Student: The target is PTS sugar transporter subunit IIB from Pseudomonadota: MKKIFLCCAAGMSTSMVMNKMKQAAAAQGIAVDIIAVSMDDFERTLPNYDCCLLGPQIKYKFEEFNKKAAAVGKRVAVIDSMDYGMMRGDKILAAALALLDEPSLNK

The starting antibody Fv, with heavy chain (HC) and light chain (LC) each numbered sequentially, is: VH: QVQLVQSGAEVKKPGSSVKVSCKASGGTFTSRYIHWVRQAPGQGLEWIGRIDLEDGETNYNQKFKGRATITADKSTSTAYMELSSLRSEDTAVYYCARHGYGLMDILAYWGQGTLVTVSS VL: QIQLTQSPSSLSASVGDRVTITCSASSSISFVYWYQQKPGKAPKAWIYYTSNLESGVPSRFSGSGSGTDYTLTISSLQPEDFATYYCQQDDEDLWTFGGGTKVEIK

This is the structural model for those sequences.
């Protein structure tokens, strides 16, 4: 089971995006555990999850959070701003799954 | 390793259309989007739109709505941009471009450009 | 739609000079991205999320700003920095680019 956490500035949009991703996973028969946390909870959440997606409002945290995740062999990516605004849960889920698949292939 | 290879230059008459291709190869990407950006001679860059190579969904700059059609062939990893009702001000270099690794928003990979000249 | 205005449109400076290019947005935006373009070449990704340098970009380059006002700075201009620099924003469903700043070396 893939474990994904969304790290955002908080708010209704984050919960709606998470729910859209869960709906897309269910429609595709994909077993996932998806939660949304505030950026203050990044470090305490990271050990229990496979990757982190950053909401576009906090993409300035990418360098800091990706460095912390890389130190424990994990990945961070920023959610595409248009996909986030349109709540395209299927595309956001697909990006998270791609992030998990082969992080070292594109060197 | 990552390559975006575009079709060759075209000379067109006003009122006709042009279709530029962009074949993507190499690399692993978290973003499935190919973007189209143009640059008129001596001018800046202008975003036309983008396409998801997997499902064909598009987003367009409203300026080009009704004239630009972006399509994709998933089996060949090729995107196409067709611009209709050409005018002389559509003379430009047309680029395809793609995001870098991760969900970064900056366009890290660019095709070589396709010059489209519209003249009567 | 959000408009980006770059200033100056062009400049000439000597090797070793400090160069600052501005990018002003018509309304508040979250980030800017910078591209370097040399004549006859496609743009190159240069700075992302306002202040982060792309791989291979020399440390003499920096980016800063917030809200409507953003800058790209070259601390000590080198001959290879001759290029046009474009800012770009991606808020919501609209990507727009600035008009560019051409940097010429005296």
């Amino acid at each position: 089971m893939k474990k994904i956490f969304l790290c955002c500035a908080a708010g209704m949009s984050t919960s709606m995006v998470m729910n859209k991703m869960k709906q897309a996973a269910a429609a595709q028969g994909i077993a996932v555990d998806i939660i949304a946390v505030s950026m203050d909870d990044f470090e305490r959440t990271l050990p229990n999850y496979d990757c982190c997606l950053l909401g576009p409002q906090i993409k300035y945290k990418f360098e800091e959070f990706n460095k912390k995740a890389a130190a424990v062999g994990k990945r961070v990516a920023v959610i595409d701003s248009m996909d986030y605004g349109m709540m395209r849960g299927d595309k956001i889920l697909a990006a998270a799954l791609a992030l998990l698949d082969e992080p070292s292939l594109n060197k | 390793q990552v390559q975006l290879v575009q079709s060759g230059a075209e000379v067109k008459k006003p009122g006709s259309s042009v279709k530029v291709s962009c074949k993507a190869s190499g690399g692993t990407f978290t973003s499935r989007y190919i973007h189209w950006v143009r640059q008129a001679p001596g001018q800046g860059l202008e975003w036309i739109g983008r396409i998801d190579l997997e499902d064909g969904e598009t987003n367009y700059n409203q300026k080009f709505k009704g004239r630009a059609t972006i399509t994709a062939d998933k089996s060949t990893s090729t995107a196409y941009m067709e611009l209709s009702s050409l005018r002389s001000e559509d003379t430009a270099v047309y680029y395809c471009a793609r995001h870098g690794y991760g969900l970064m928003d900056i366009l890290a990979y660019w095709g070589q450009g396709t010059l489209v000249t519209v003249s009567s | 739609q959000i408009q980006l205005t770059q200033s100056p449109s062009s400049l000439s400076a000597s090797v070793g000079d400090r160069v600052t290019i501005t990018c002003s947005a018509s309304s508040s935006i979250s980030f800017v991205y910078w591209y370097q373009q040399k004549p006859g070449k496609a743009p190159k990704a240069w700075i992302y999320y306002t202040s982060n340098l792309e791989s291979g970009v020399p440390s003499r380059f920096s980016g800063s700003g917030s809200g409507t006002d953003y800058t790209l700075t070259i601390s000590s201009l080198q001959p290879e920095d001759f290029a046009t620099y474009y800012c770009q924003q991606d808020d919501e469903d609209l990507w727009t680019f600035g008009g560019g700043t051409k940097v010429e070396i005296k």

Where is the site?

Tutor: It mixes charged target residues, including K59, E63, D80, D83, R88 and K91, with hydrophobic ones such as F62, V78, M82 and A95. All structures and binding changes here are computed, without confirmation by measurement.

Student: Do HC Y33->F and LC N52->L together gain affinity?

Tutor: No, predicted affinity falls. In the parent sequence, our best design so far, HC Y33 hydrogen-bonds to target D83 and R88, while LC N52 rests against target E63. Phenylalanine cannot make those bonds, but this design has no reliable structure, and neither mutation is isolated.

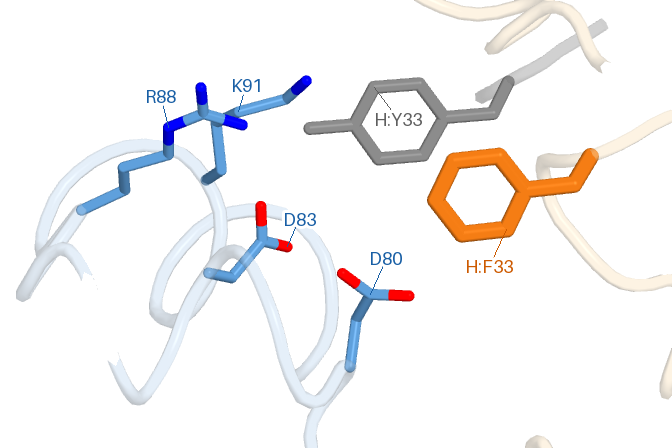
HC Y33->F near target D83 and R88, with the old side chain gray, the new one orange and target residues blue. Only one of the repeated predictions is pictured each time, with dashes for its possible hydrogen bonds; some don't hold up in repeat predictions, and the text doesn't count them.

Student: Would you expect HC L103->F to help engagement?

Tutor: No, predicted engagement is unaffected, so leucine stays. Both side chains lie against target A77 and A95, and the ring finds no new partner.

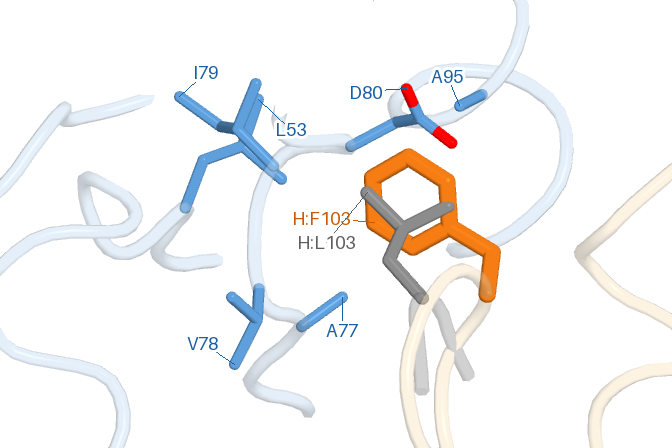
HC L103->F near target A77 and A95.

Student: Is HC Y33->S with HC N59->E worth synthesizing for tighter binding?

Tutor: No, it is predicted to bind far worse. Serine gives up the ring that meets target D83, and glutamate puts a charge where HC N59 touches target M82. Either could hurt, though the new arrangement is uncertain.

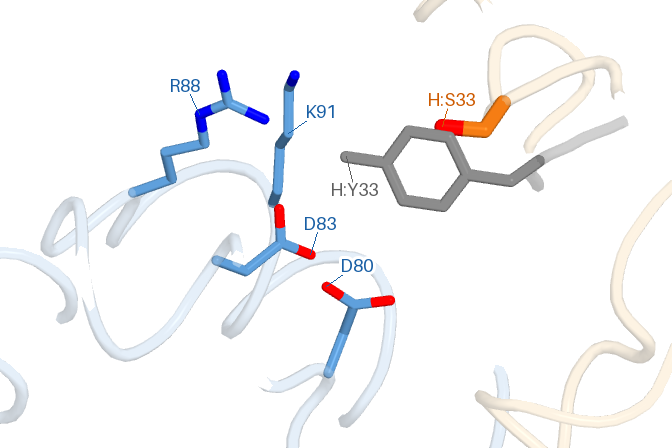
HC Y33->S near target D80, D83 and R88.

Student: Is HC Y33->F alone an upgrade over the parent sequence?

Tutor: No, it is a predicted downgrade. No dependable structure emerges, but only the hydroxyl is removed, suggesting that its hydrogen bonding to target D83 and R88 matters.

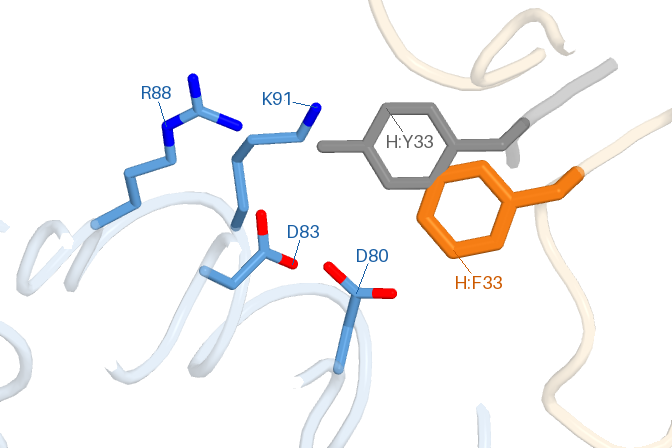
HC Y33->F near target D83 and R88.

Student: Does the antibody bind better with HC Y101->S and LC F31->H?

Tutor: No, modelled binding is worse. HC Y101 hydrogen-bonds to target R75 and touches P103, while LC F31 lies against target K59 and Y60. Smaller or more polar residues may sacrifice that packing, but their placement and separate effects are unresolved.

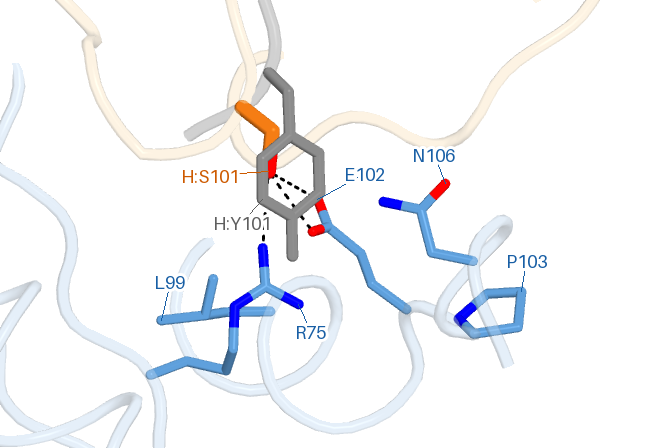
HC Y101->S near target R75 and P103.

Student: Does HC N59->Y make binding tighter or looser?

Tutor: Tighter, by prediction, so it joins the parent sequence. Both residues touch target M82, so the contacts alone do not explain the gain. An aromatic ring plausibly offers methionine a broader surface than a small amide does.

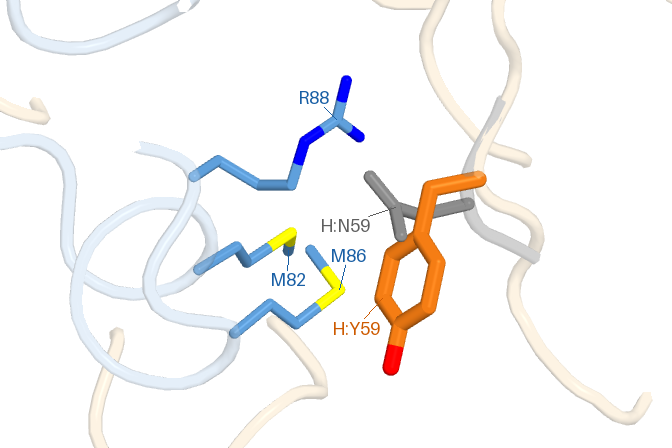
HC N59->Y near target M82, M86 and R88.

Student: On that background, do HC Y33->F and HC Y101->F together raise affinity?

Tutor: No, computed affinity drops sharply. HC Y33 now hydrogen-bonds to target D83, and HC Y101 rests on target E102 and L105. Both rings lose their hydroxyls, and the resulting complex cannot be placed with confidence.

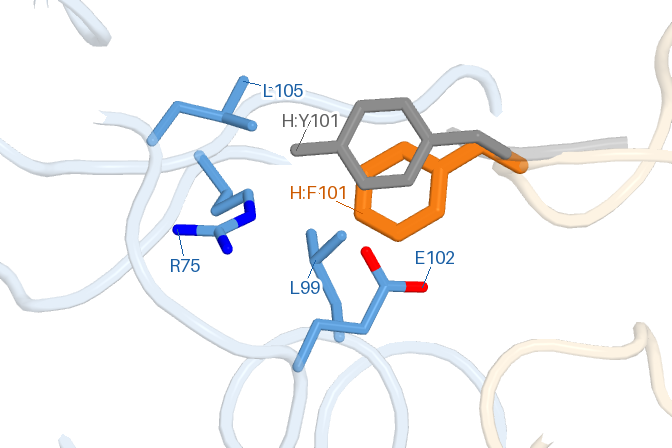
HC Y101->F, laid onto the parent sequence's pose, near target E102 and L105.

Student: Should HC Y33->F alone help this parent sequence engage?

Tutor: No, it is expected to hinder engagement. The ring loses its hydrogen bond and packing with target D83 and meets D80 as the antibody shifts. New contacts form, including a salt bridge from HC R32 to target D83, but HC R50 loses its own bridge there, and HC W47 and L103 leave target M82 and A77. The double mutation fares worse still, suggesting HC Y101->F adds a cost.

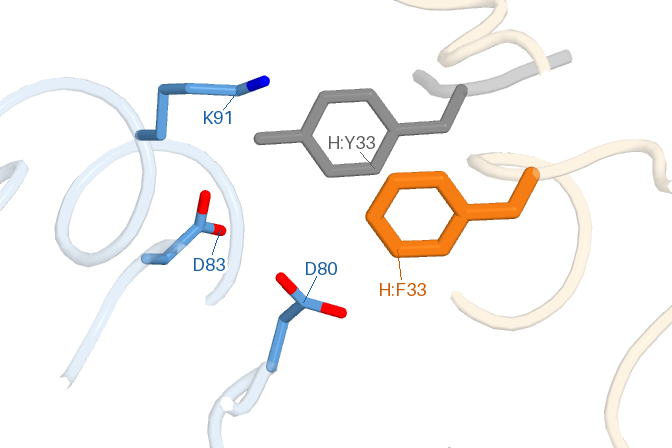
HC Y33->F near target D80 and D83.

Student: Is HC D55->L worth making?

Tutor: No, predicted binding is far weaker. HC D55 forms a salt bridge with target K91. Leucine's position is unclear, but it cannot pair with that charge, which probably explains the loss.

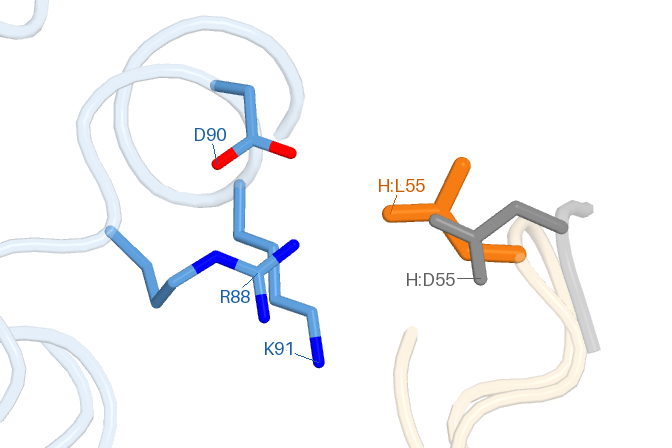
HC D55->L near target R88, D90 and K91.

Student: Is HC R50->N an upgrade?

Tutor: No, it is a large predicted downgrade, with no trustworthy structure. HC R50 forms salt bridges with target D80 and D83 while lying against M82. Short, neutral asparagine presumably replaces neither its reach nor its charge.

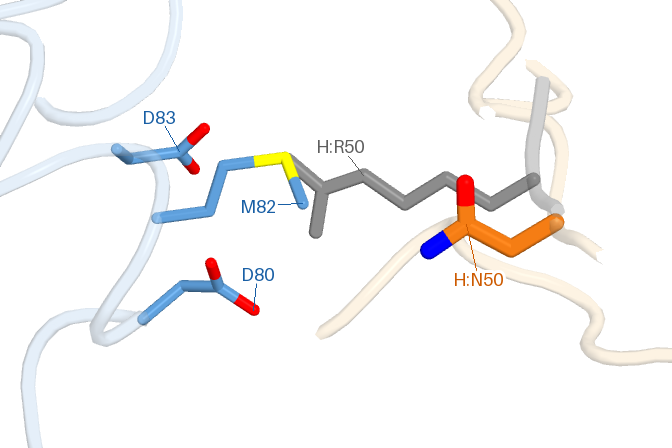
HC R50->N near target D80, M82 and D83.

Student: Is binding better with LC F31->I and LC L94->G?

Tutor: Yes, predicted binding improves, and both mutations carry forward. LC I31 keeps phenylalanine's contacts with target K59 and Y60, so a ring seems unnecessary there. LC L94 has no consistent target contact, whereas glycine just grazes target M82. Less bulk may let the loops settle more comfortably, but neither mutation can take the credit alone.

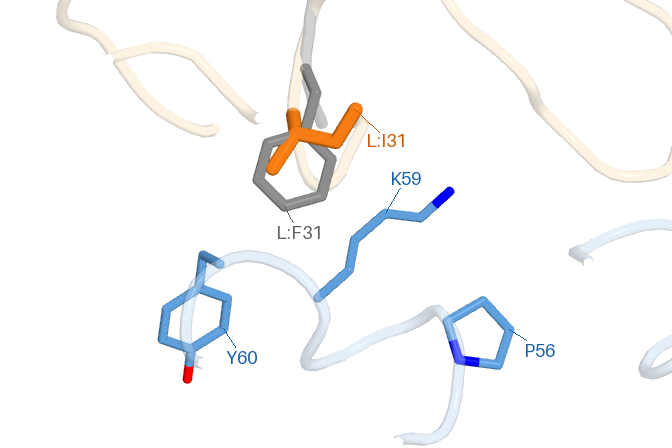
LC F31->I near target K59 and Y60.

Student: Does the LC D91->E design bind more tightly or more loosely?

Tutor: Neither; it is predicted to bind about as well, so aspartate stays. Its faint contact with target M82 disappears. Elsewhere, LC S30 gains a hydrogen bond to the target P56 backbone and packing with Q57, while LC Y48 loses its hydrogen bond to target E63. These changes may cancel.

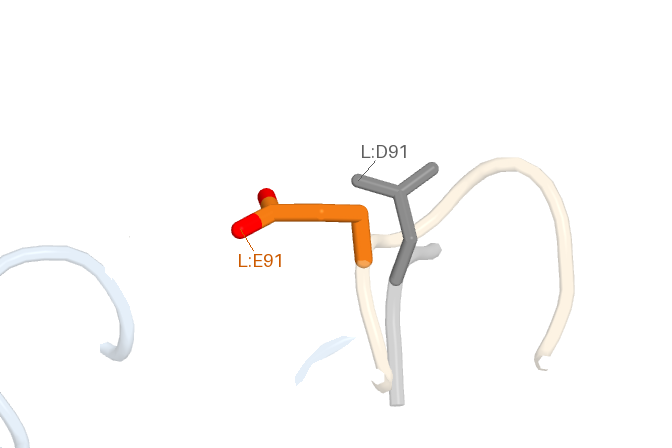
LC D91->E, with no target residue close enough to be drawn.

Student: Is HC Y33->R with LC E92->N a gain in affinity?

Tutor: No, modelled affinity falls. Arginine replaces the hydrogen bond to target D83 with salt bridges to D80 and D83. LC residue 92 still brushes target S81 and M82 but loses G85. These contacts do not explain the decline. Crowding another positive charge near HC R50 might be costly, though the LC mutation could also contribute.

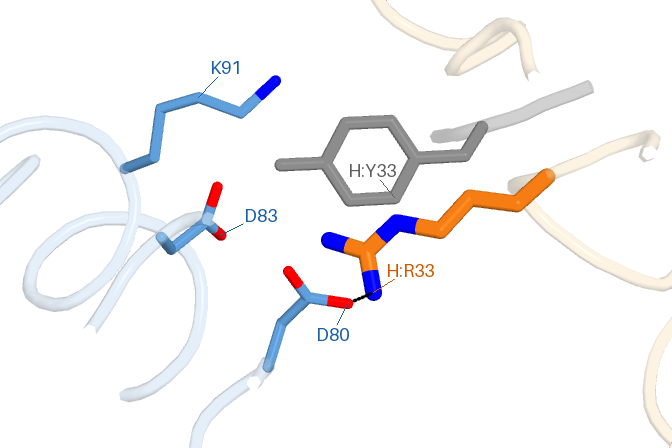
HC Y33->R near target D80, D83 and K91.

Student: Would you expect HC R32->Y with HC Y59->N to help?

Tutor: No, computed engagement is about the same, and the parent sequence stands. HC Y32 removes a positive charge near target K91 but makes no lasting contact. HC N59 still touches target M82 and adds a hydrogen bond to R88. Since tyrosine is favored at HC 59 in the earlier comparison, relief of repulsion may offset its loss.

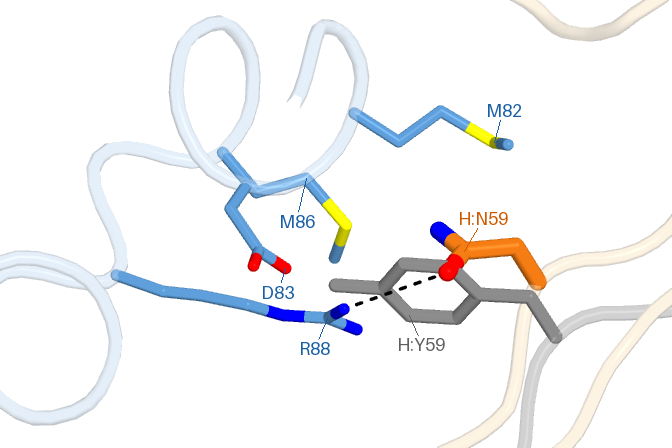
HC Y59->N near target M82 and R88.

Student: Is HC Y33->E with LC Y49->K worth synthesizing?

Tutor: No, it is expected to bind far worse. HC Y33 hydrogen-bonds to target D83, and LC Y49 covers target K59, F62 and V78. The new geometry is uncertain, but each mutation could bring like charges together: glutamate near target D83, and lysine near target K59.

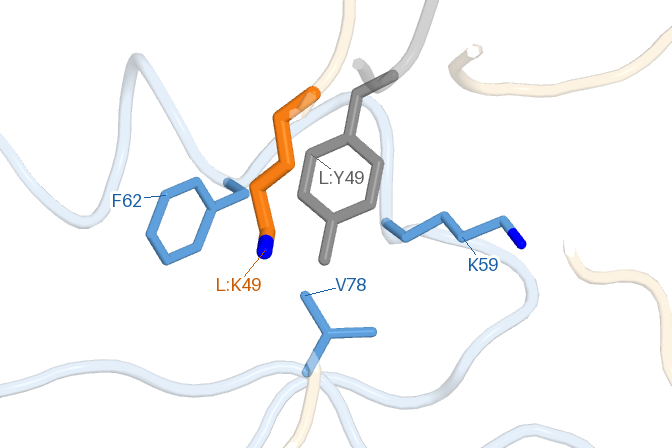
LC Y49->K near target K59, F62 and V78.

Student: Is LC N52->L alone an upgrade?

Tutor: Yes, it is a predicted upgrade and enters the parent sequence. Leucine keeps the contact with target E63 and adds F62, a plausible hydrophobic gain. LC S51 takes over from LC Y48 in hydrogen-bonding to target E63, HC D55 gains a salt bridge to target R88, and LC Y49 leaves target K59. Its earlier pairing with HC Y33->F may mask this benefit, although the background differs too.

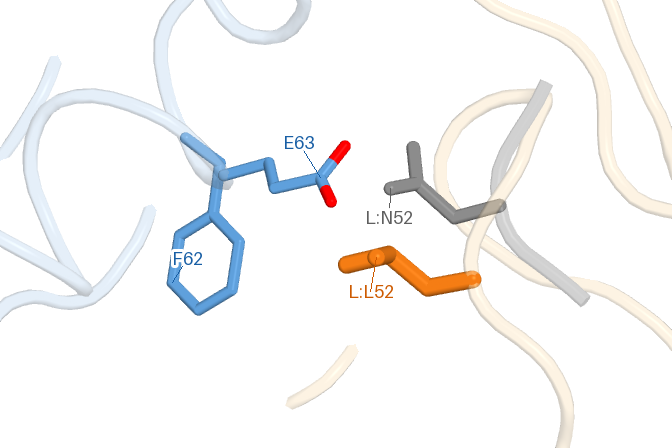
LC N52->L near target F62 and E63.

Student: Does this parent sequence bind better with HC L103->F?

Tutor: No, predicted binding is about the same, so leucine remains. It touches target A95, and phenylalanine adds target V78 and I79 without evident benefit. More contact need not mean a better fit.

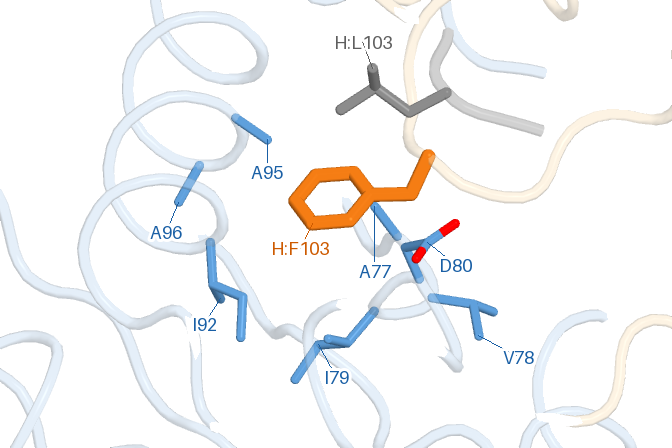
HC L103->F near target V78, I79 and A95.

Student: Which design is best overall?

Tutor: The one carrying HC N59->Y, LC F31->I, LC L94->G and LC N52->L. It is predicted to bind far better than the start, with a confidently modelled interface: VH: QVQLVQSGAEVKKPGSSVKVSCKASGGTFTSRYIHWVRQAPGQGLEWIGRIDLEDGETYYNQKFKGRATITADKSTSTAYMELSSLRSEDTAVYYCARHGYGLMDILAYWGQGTLVTVSS VL: QIQLTQSPSSLSASVGDRVTITCSASSSISIVYWYQQKPGKAPKAWIYYTSLLESGVPSRFSGSGSGTDYTLTISSLQPEDFATYYCQQDDEDGWTFGGGTKVEIK

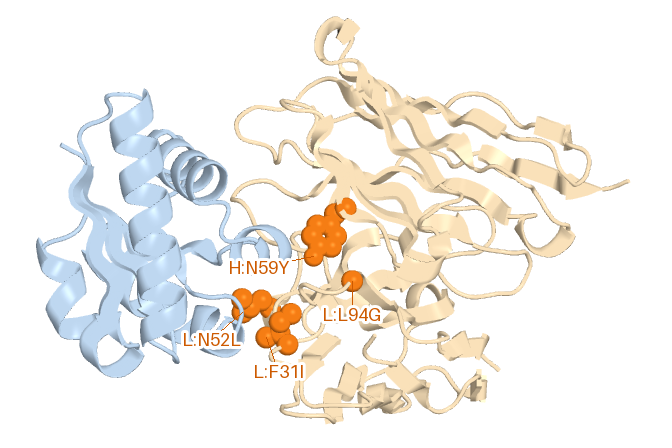
The final complex, with the target pale blue, the antibody pale orange and side chains that differ from the start as orange spheres.

Student: What does this target want from a binder?

Tutor: The predictions favor matched charges around hydrophobic packing. Target D80 and D83 suit arginine at HC 50, with tyrosine at HC 33 supplying a hydroxyl to D83. Target R88 and K91 suit an acid at HC 55, supported by HC D52 and E57. HC D105 and LC D90 pair with target K59, though no mutation tests them.

For packing, the predictions favor tyrosine at HC 59 against target M82 and M86, and leucine at LC 52 against target F62. Isoleucine at LC 31 and glycine at LC 94 are supported as a pair. The tyrosines at HC 101 and LC 49 look worth keeping, although that evidence comes from double mutations.

Avoid replacing HC Y33 or removing the charges at HC 50 and 55, and expect no predicted gain from enlarging HC L103 to phenylalanine.